A binder for this site on an mRNA interferase from Bacillales faced a mixed chemical problem. Aliphatic side chains lay among polar and charged groups on helices, strands and loops, and covering such a surface means paying for the water stripped from each polar atom.

Target sequence: MKRGDVYLADLSPVKGSEQGGKRPVVIIQNNTGNKYSPTVIVAAITGKINKAKIPTHVEIDADTYHLDMDSVILLEQIRTIDKKRLLERLTNLSEEKMKEVDNALAISVDLHPLT

The starting design was a 71-residue minibinder that met the target with two helices and the loop between them: GMSLEEQIRAVQREMLDAILRLLALFDDPKFDPANAADRREHDELDRRLQEAQARYDRLMAEYERQQRERS

A model of the two together, with the target as the first chain:
């Protein structure tokens, strides 16, 4: 398991809108944290819908990454989960795509500076 | 006090701050998991993240319940 890997994760009984389903997540945590922490920082992935450009979303092409459908990484839905909830590695993202993820994360932080 | 929506946003900021500090800690080449002080720093940040995440989950459940009652 390394940063940029996409895993199927068991988010049960995680609340929010995910009623405990299995869904893909991308590993944001680096190799040092992944080696020694029982938890991992991830961002949620969902099937692509024709949303307007949302600066905290990163699109991932199904053909390029061998996914069933075009998908979107949601950097506003970042959280920590127990490593035991990671089931199966589905793919891994390129270094270039992970730079897009870094940029989207920075934007997400800026969009939550106040309420 | 703060409205429920304001509380949710405040907790989201708390979660993101803890996440960013953990990522920076892991990126620090001086971070050594064999060092007890470094592990304590990690554990404190992880604890803060876990507590904030739990509160966020409770607030979101309450928010969703209120939205259903008002629709």

All structures and effects described here were computed predictions, judged at the interface, and none was measured. Each mutant was made from the running best, initially the starting design, and compared with it.

The first mutant combined Ala10Val, Ile19Asn and Leu49Ile. In the binder's first helix, Ala10 had no steady partner and Ile19 lay against target Ile41 and Ile78; in the second, Leu49 touched target Thr80. Introduced together, the substitutions improved predicted affinity, and all were carried forward. The pose shifted, and Asn19 hydrogen-bonded to the backbone of target Ile78 and Thr80 and to the Thr80 side chain, while Val10 stayed free and Ile49 kept its partner. An amide satisfying a strand's polar groups plausibly helped, although it was not tested alone.

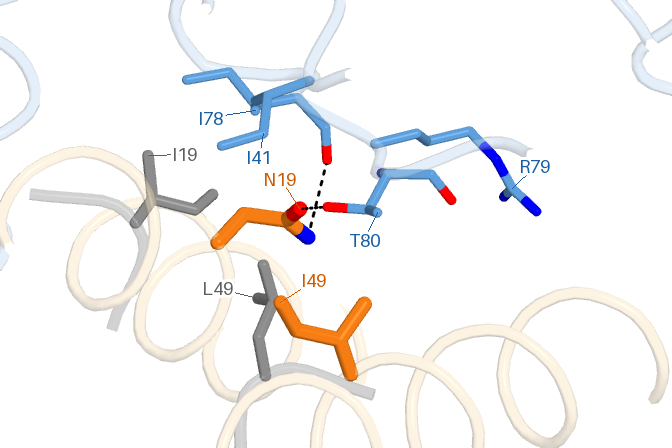
Ile19Asn and Leu49Ile near target Ile41, Ile78, Arg79 and Thr80, with old side chains gray, new ones orange and target residues blue. Dashes in these pictures mark polar contacts in a single prediction; the text goes by what most predictions agree on, which may be fewer bonds.

Arg21Lys came with Phe26Glu. Binder Arg21 had bonded to the backbone of target Leu114, and Phe26 had nestled among target Gln29, Gly33, Tyr36 and Ile41. For predicted binding, the pair was severely detrimental. No reliable pose emerged; putting a carboxylate in place of a well-packed ring was a likely cause.

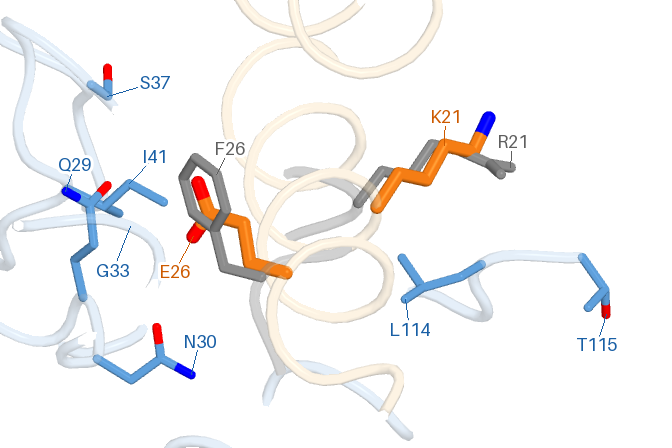
Phe26Glu and Arg21Lys, laid onto the earlier pose, near target Gln29, Ile41 and Leu114.

Leu20Ala shortened a first-helix side chain that rested on target Val109. When evaluated, it neither helped nor hurt predicted binding appreciably. Alanine only grazed the target, so this leucine seemed dispensable, perhaps because contacts readjusted elsewhere.

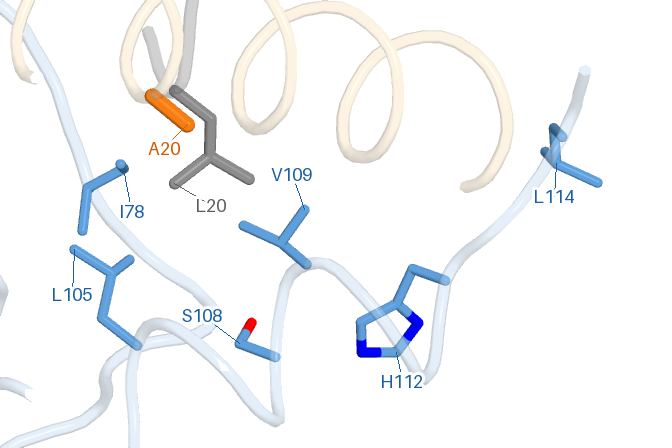
Leu20Ala near target Ile78, Leu105 and Val109.

Asp17Gly and Asp27Ala removed carboxylates from the first helix, where Asp17 had brushed target Pro113 and Leu114 and Asp27 had hydrogen-bonded to target Asn30. They seemed to leave modelled affinity far lower. Ala27 could not make that bond, a likely cost, though glycine might also have loosened the helix.

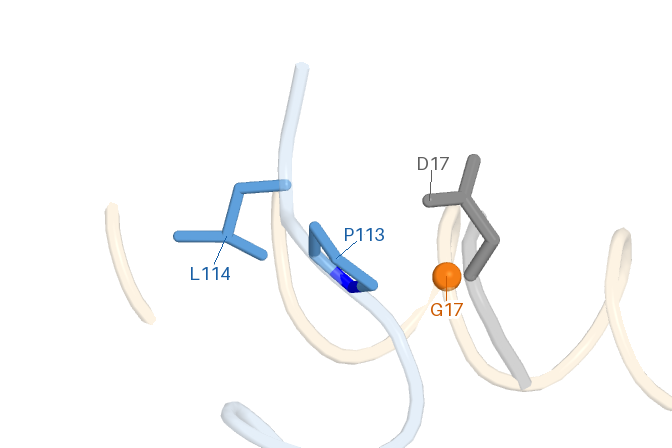
Asp17Gly beside target Pro113 and Leu114.

Next came Leu16Arg, Asp46Glu and Asp57Lys. Leu16 had contacted target Glu76, Ile78 and His112, Asp46 had skimmed target Thr39 and Thr80, and Asp57 had formed a salt bridge with target Arg79. On this prediction, the mutant would bind far more weakly. Its placement was uncertain, but a charge at a packed position and a lysine facing arginine were both plausible liabilities.

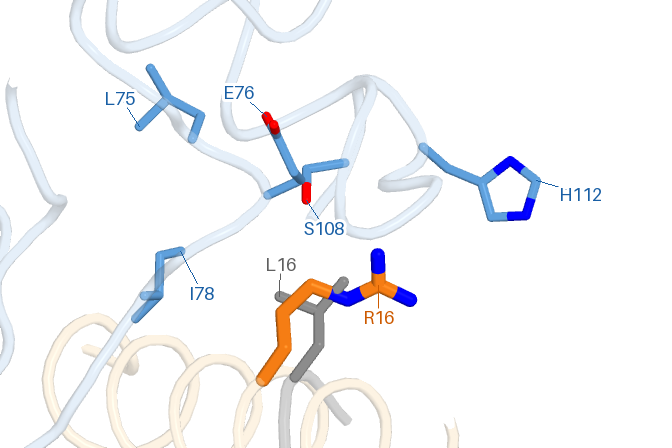
Leu16Arg near target Glu76, Ile78 and His112.

Leu22Ile and Phe31Ser altered a helix residue touching target Ile41 and a loop residue touching target Thr32 and Tyr36. In the binder, they gave a badly compromised predicted affinity. The complex could not be modelled with confidence; losing the ring or introducing a beta-branched side chain might have spoiled the fit.

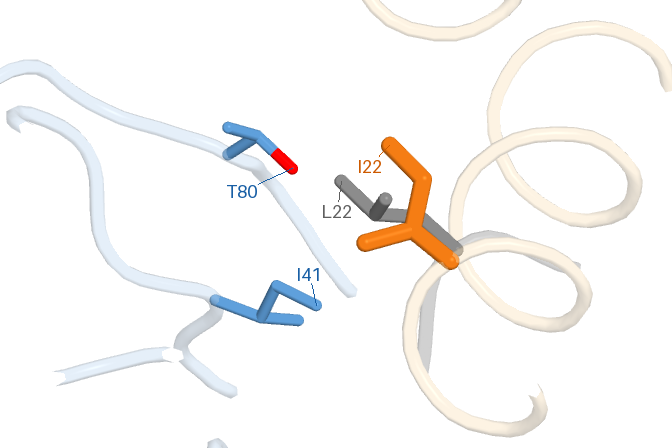
Leu22Ile, laid onto the earlier pose, near target Ile41 and Thr80.

Asp27Leu, Pro33Thr and Ile49Met changed the partners of target Asn30, Tyr36 and Thr80, respectively. For binding, the set was predicted to be highly detrimental. No dependable structure showed why, though leucine could not have preserved the hydrogen bond to target Asn30.

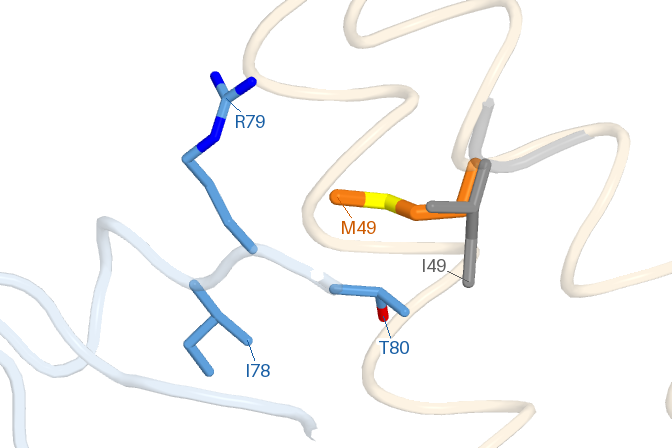
Ile49Met, laid onto the earlier pose, near target Ile78, Arg79 and Thr80.

Another mutant carried Leu20Val, Ala24Ile and Pro33Ala. Leu20 had rested on target Val109, Ala24 had scarcely reached target Leu114, and Pro33 had leaned on target Tyr36. Computed binding came out neither helped nor hurt. The new residues kept the same partners, suggesting that these positions accepted other nonpolar shapes.

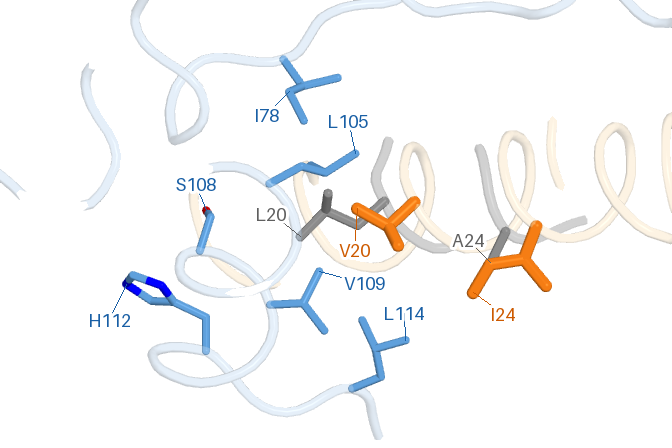
Leu20Val and Ala24Ile near target Val109 and Leu114.

Leu23Tyr was paired with Asp27Ala. Leu23 had sat in a hydrophobic cluster of target Ile28, Ile41 and Leu105, a helical turn from the bond between Asp27 and target Asn30. The pair appeared to leave predicted affinity much lower. No trustworthy pose was found. Tyrosine may have crowded the cluster, but the missing aspartate could also explain the result.

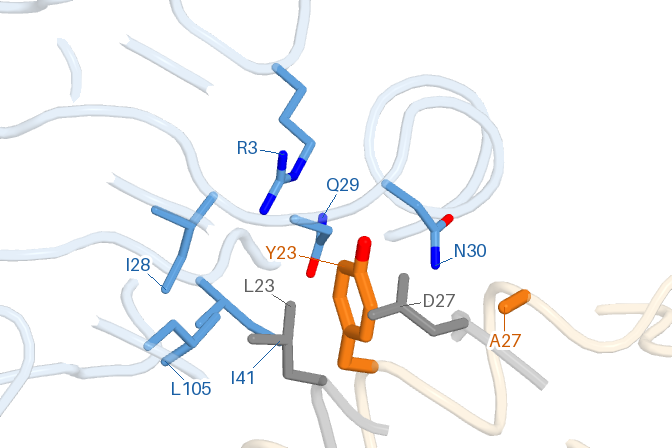
Leu23Tyr and Asp27Ala near target Ile28, Asn30, Ile41 and Leu105.

Arg13Leu, Leu23Arg and Asp27Thr revisited those contacts and changed an arginine that grazed target His112. By this prediction, binding would be far weaker. The binder again lacked a convincing placement, and a charge among aliphatic side chains was one reasonable suspect.

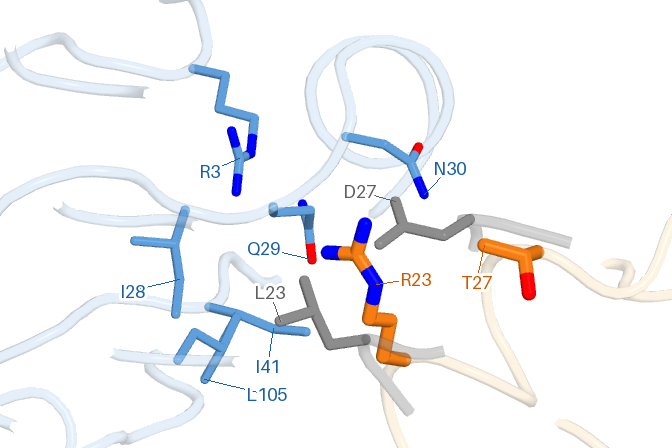
Leu23Arg and Asp27Thr near target Ile28, Asn30, Ile41 and Leu105.

Leu16Met alone replaced the leucine against target Glu76, Ile78 and His112. Introduced into the binder, it left predicted affinity essentially conserved. Methionine reached the same residues, presumably because it is flexible, nonpolar and similar in size.

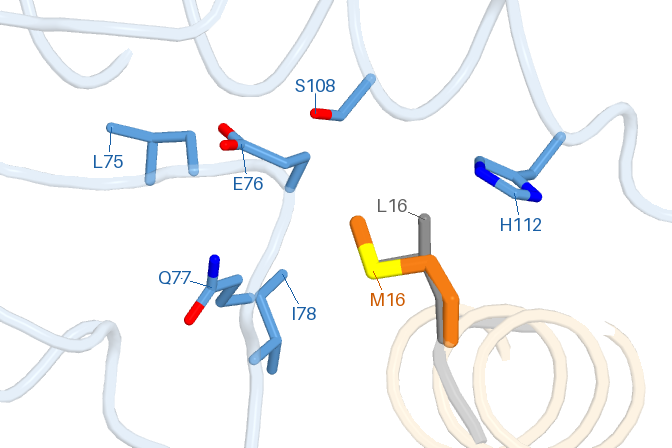
Leu16Met near target Glu76, Ile78 and His112.

Leu16Phe, Leu23Trp and Phe26Val redistributed bulk along the first helix, where the old residues had touched target Ile78, Ile28 and Tyr36, respectively, among others. For modelled binding, this was strongly detrimental. The pose was unresolved, but since all the replacements were hydrophobic, shape probably mattered as well as nonpolar character.

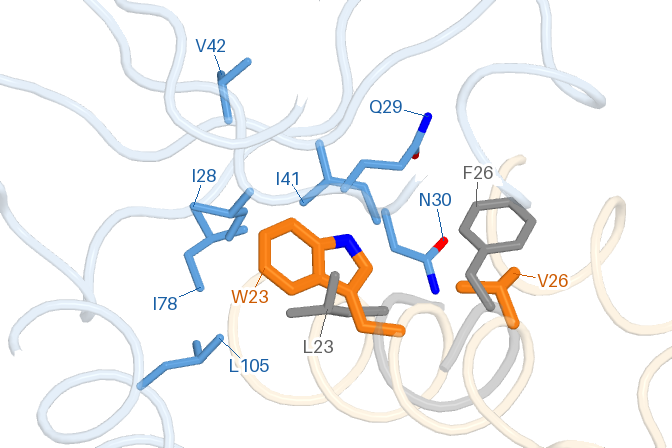
Phe26Val and Leu23Trp, laid onto the earlier pose, near target Ile28, Gln29 and Ile41.

Leu20Ala returned with Asp46Leu, changing the partner of target Val109 and a second-helix aspartate that hardly touched target Thr39 and Thr80. Evaluation showed little help or harm to predicted binding. Leu46 settled against target Thr39 and binder His42 bonded to target Ser37, while Ala20 made only light contact and binder Asn19 lost its bond to target Ile78. Gains and losses may have cancelled.

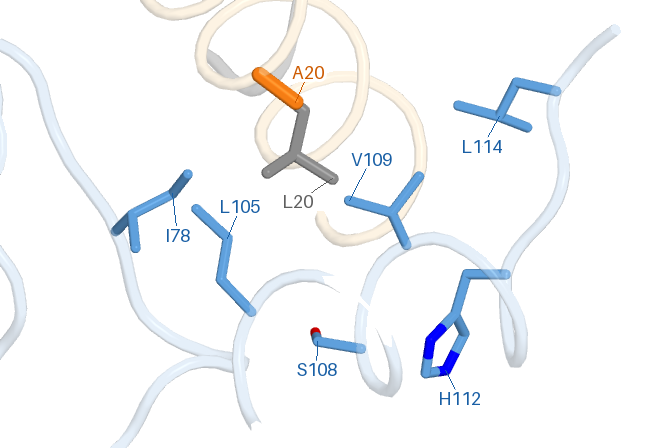
Leu20Ala near target Ile78, Leu105 and Val109.

Gln12His changed a first-helix residue with no steady target contact. It seemed to leave predicted affinity higher, and this mutant became the running best. His12 hydrogen-bonded to the backbone of target Glu76, probably adding an anchor at the edge of the site, although the bond from binder Asn19 to target Ile78 disappeared.

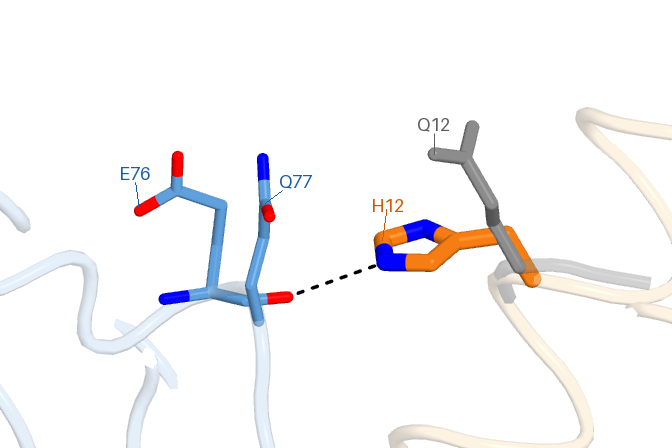
Gln12His beside target Glu76 and Gln77.

Asp17Gly and Asp46Leu were then combined. Asp17 had brushed target His112 and Leu114, and Asp46 now had no steady partner. On this prediction, the pair would make binding stronger, and both joined the running best. Leu46 met target Thr39, plausibly suiting its methyl group, and binder His42 bonded to target Ser37, while binder Phe26 left target Tyr36. Gly17 only grazed target Leu114. Asp46Leu had also appeared in a neutral mutant, so neither substitution earned sole credit. Tolerance of glycine here did point to Asp27Ala as the likelier cause of the earlier Asp17Gly mutant's loss.

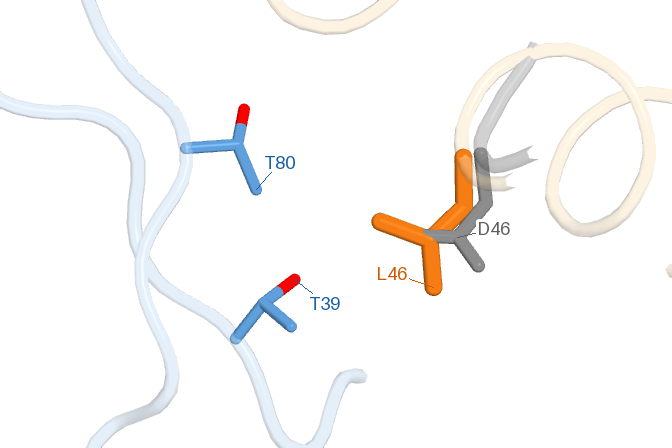
Asp46Leu beside target Thr39 and Thr80.

Arg39Lys exchanged a second-helix arginine lying against target Tyr36. It gave a predicted affinity that was about conserved. Lysine scarcely reached the ring, implying that this contact contributed little.

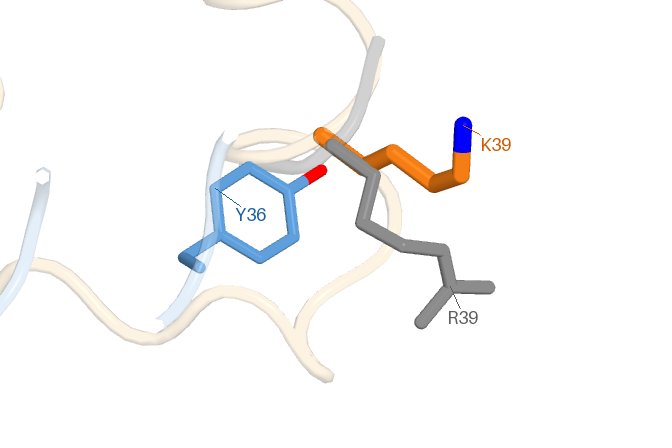
Arg39Lys beside target Tyr36.

Asn19Ser, Arg21Phe and Ile49Gln came together. Asn19 had hydrogen-bonded to target Thr80, Ile49 had rested on that same threonine, and Arg21 had touched target Leu114. For predicted binding, the combination was very detrimental. Ser19 made only glancing contacts and Phe21 had no steady partner, although Gln49 gained a bond to target Thr80. Serine was perhaps too short to replace the amide, but its effect was not isolated.

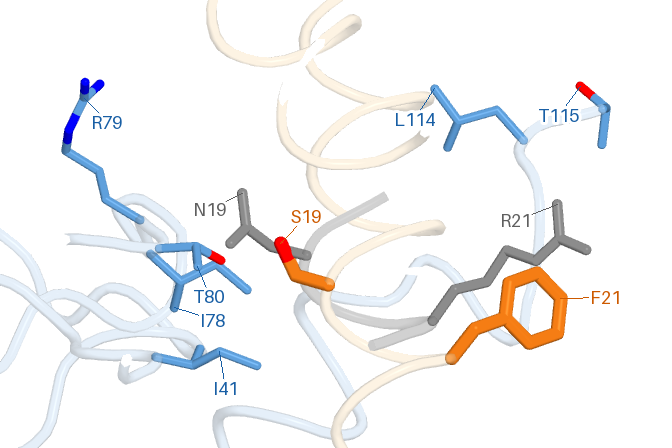
Asn19Ser and Arg21Phe near target Ile78, Thr80 and Leu114.

The overall best carried Ala10Val, Gln12His, Asp17Gly, Ile19Asn, Asp46Leu and Leu49Ile. It had a confidently modelled interface and was predicted to bind far better than the starting design.

Final sequence: GMSLEEQIRVVHREMLGANLRLLALFDDPKFDPANAADRREHDELLRRIQEAQARYDRLMAEYERQQRERS

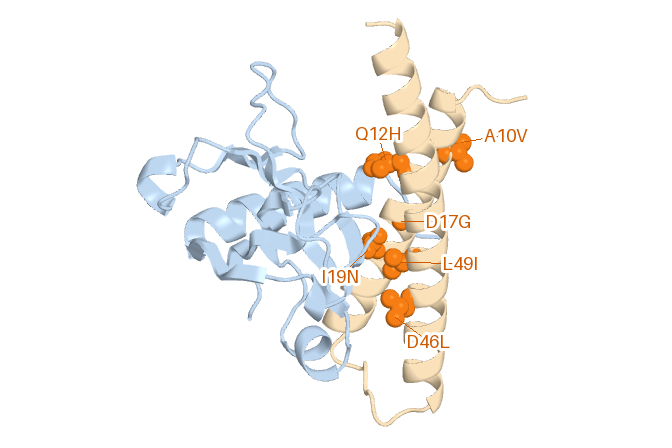
The final complex, with the target pale blue, the binder pale orange and side chains that differ from the start as orange spheres.

Taken together, the predictions favored a closely fitted nonpolar face on the binder: leucine or methionine at 16 against target Ile78, leucines at 22 and 23 around target Ile41, and phenylalanines at 26 and 31 along the target's Gln29 to Tyr36 stretch. In the best design, Leu46 and Ile49 also covered target Thr39 and Thr80.

Around that face, they favored polar binder residues with definite partners: His12 for the backbone of target Glu76, Asn19 for target Thr80, Asp27 for target Asn30 and Asp57 for target Arg79. Binder positions 20, 24, 33 and 39 tolerated some change. The predictions argued against charge at 16, 23 or 26, large rings at 23, and loss of the phenylalanines or polar anchors, though each warning rested on mutants with several substitutions.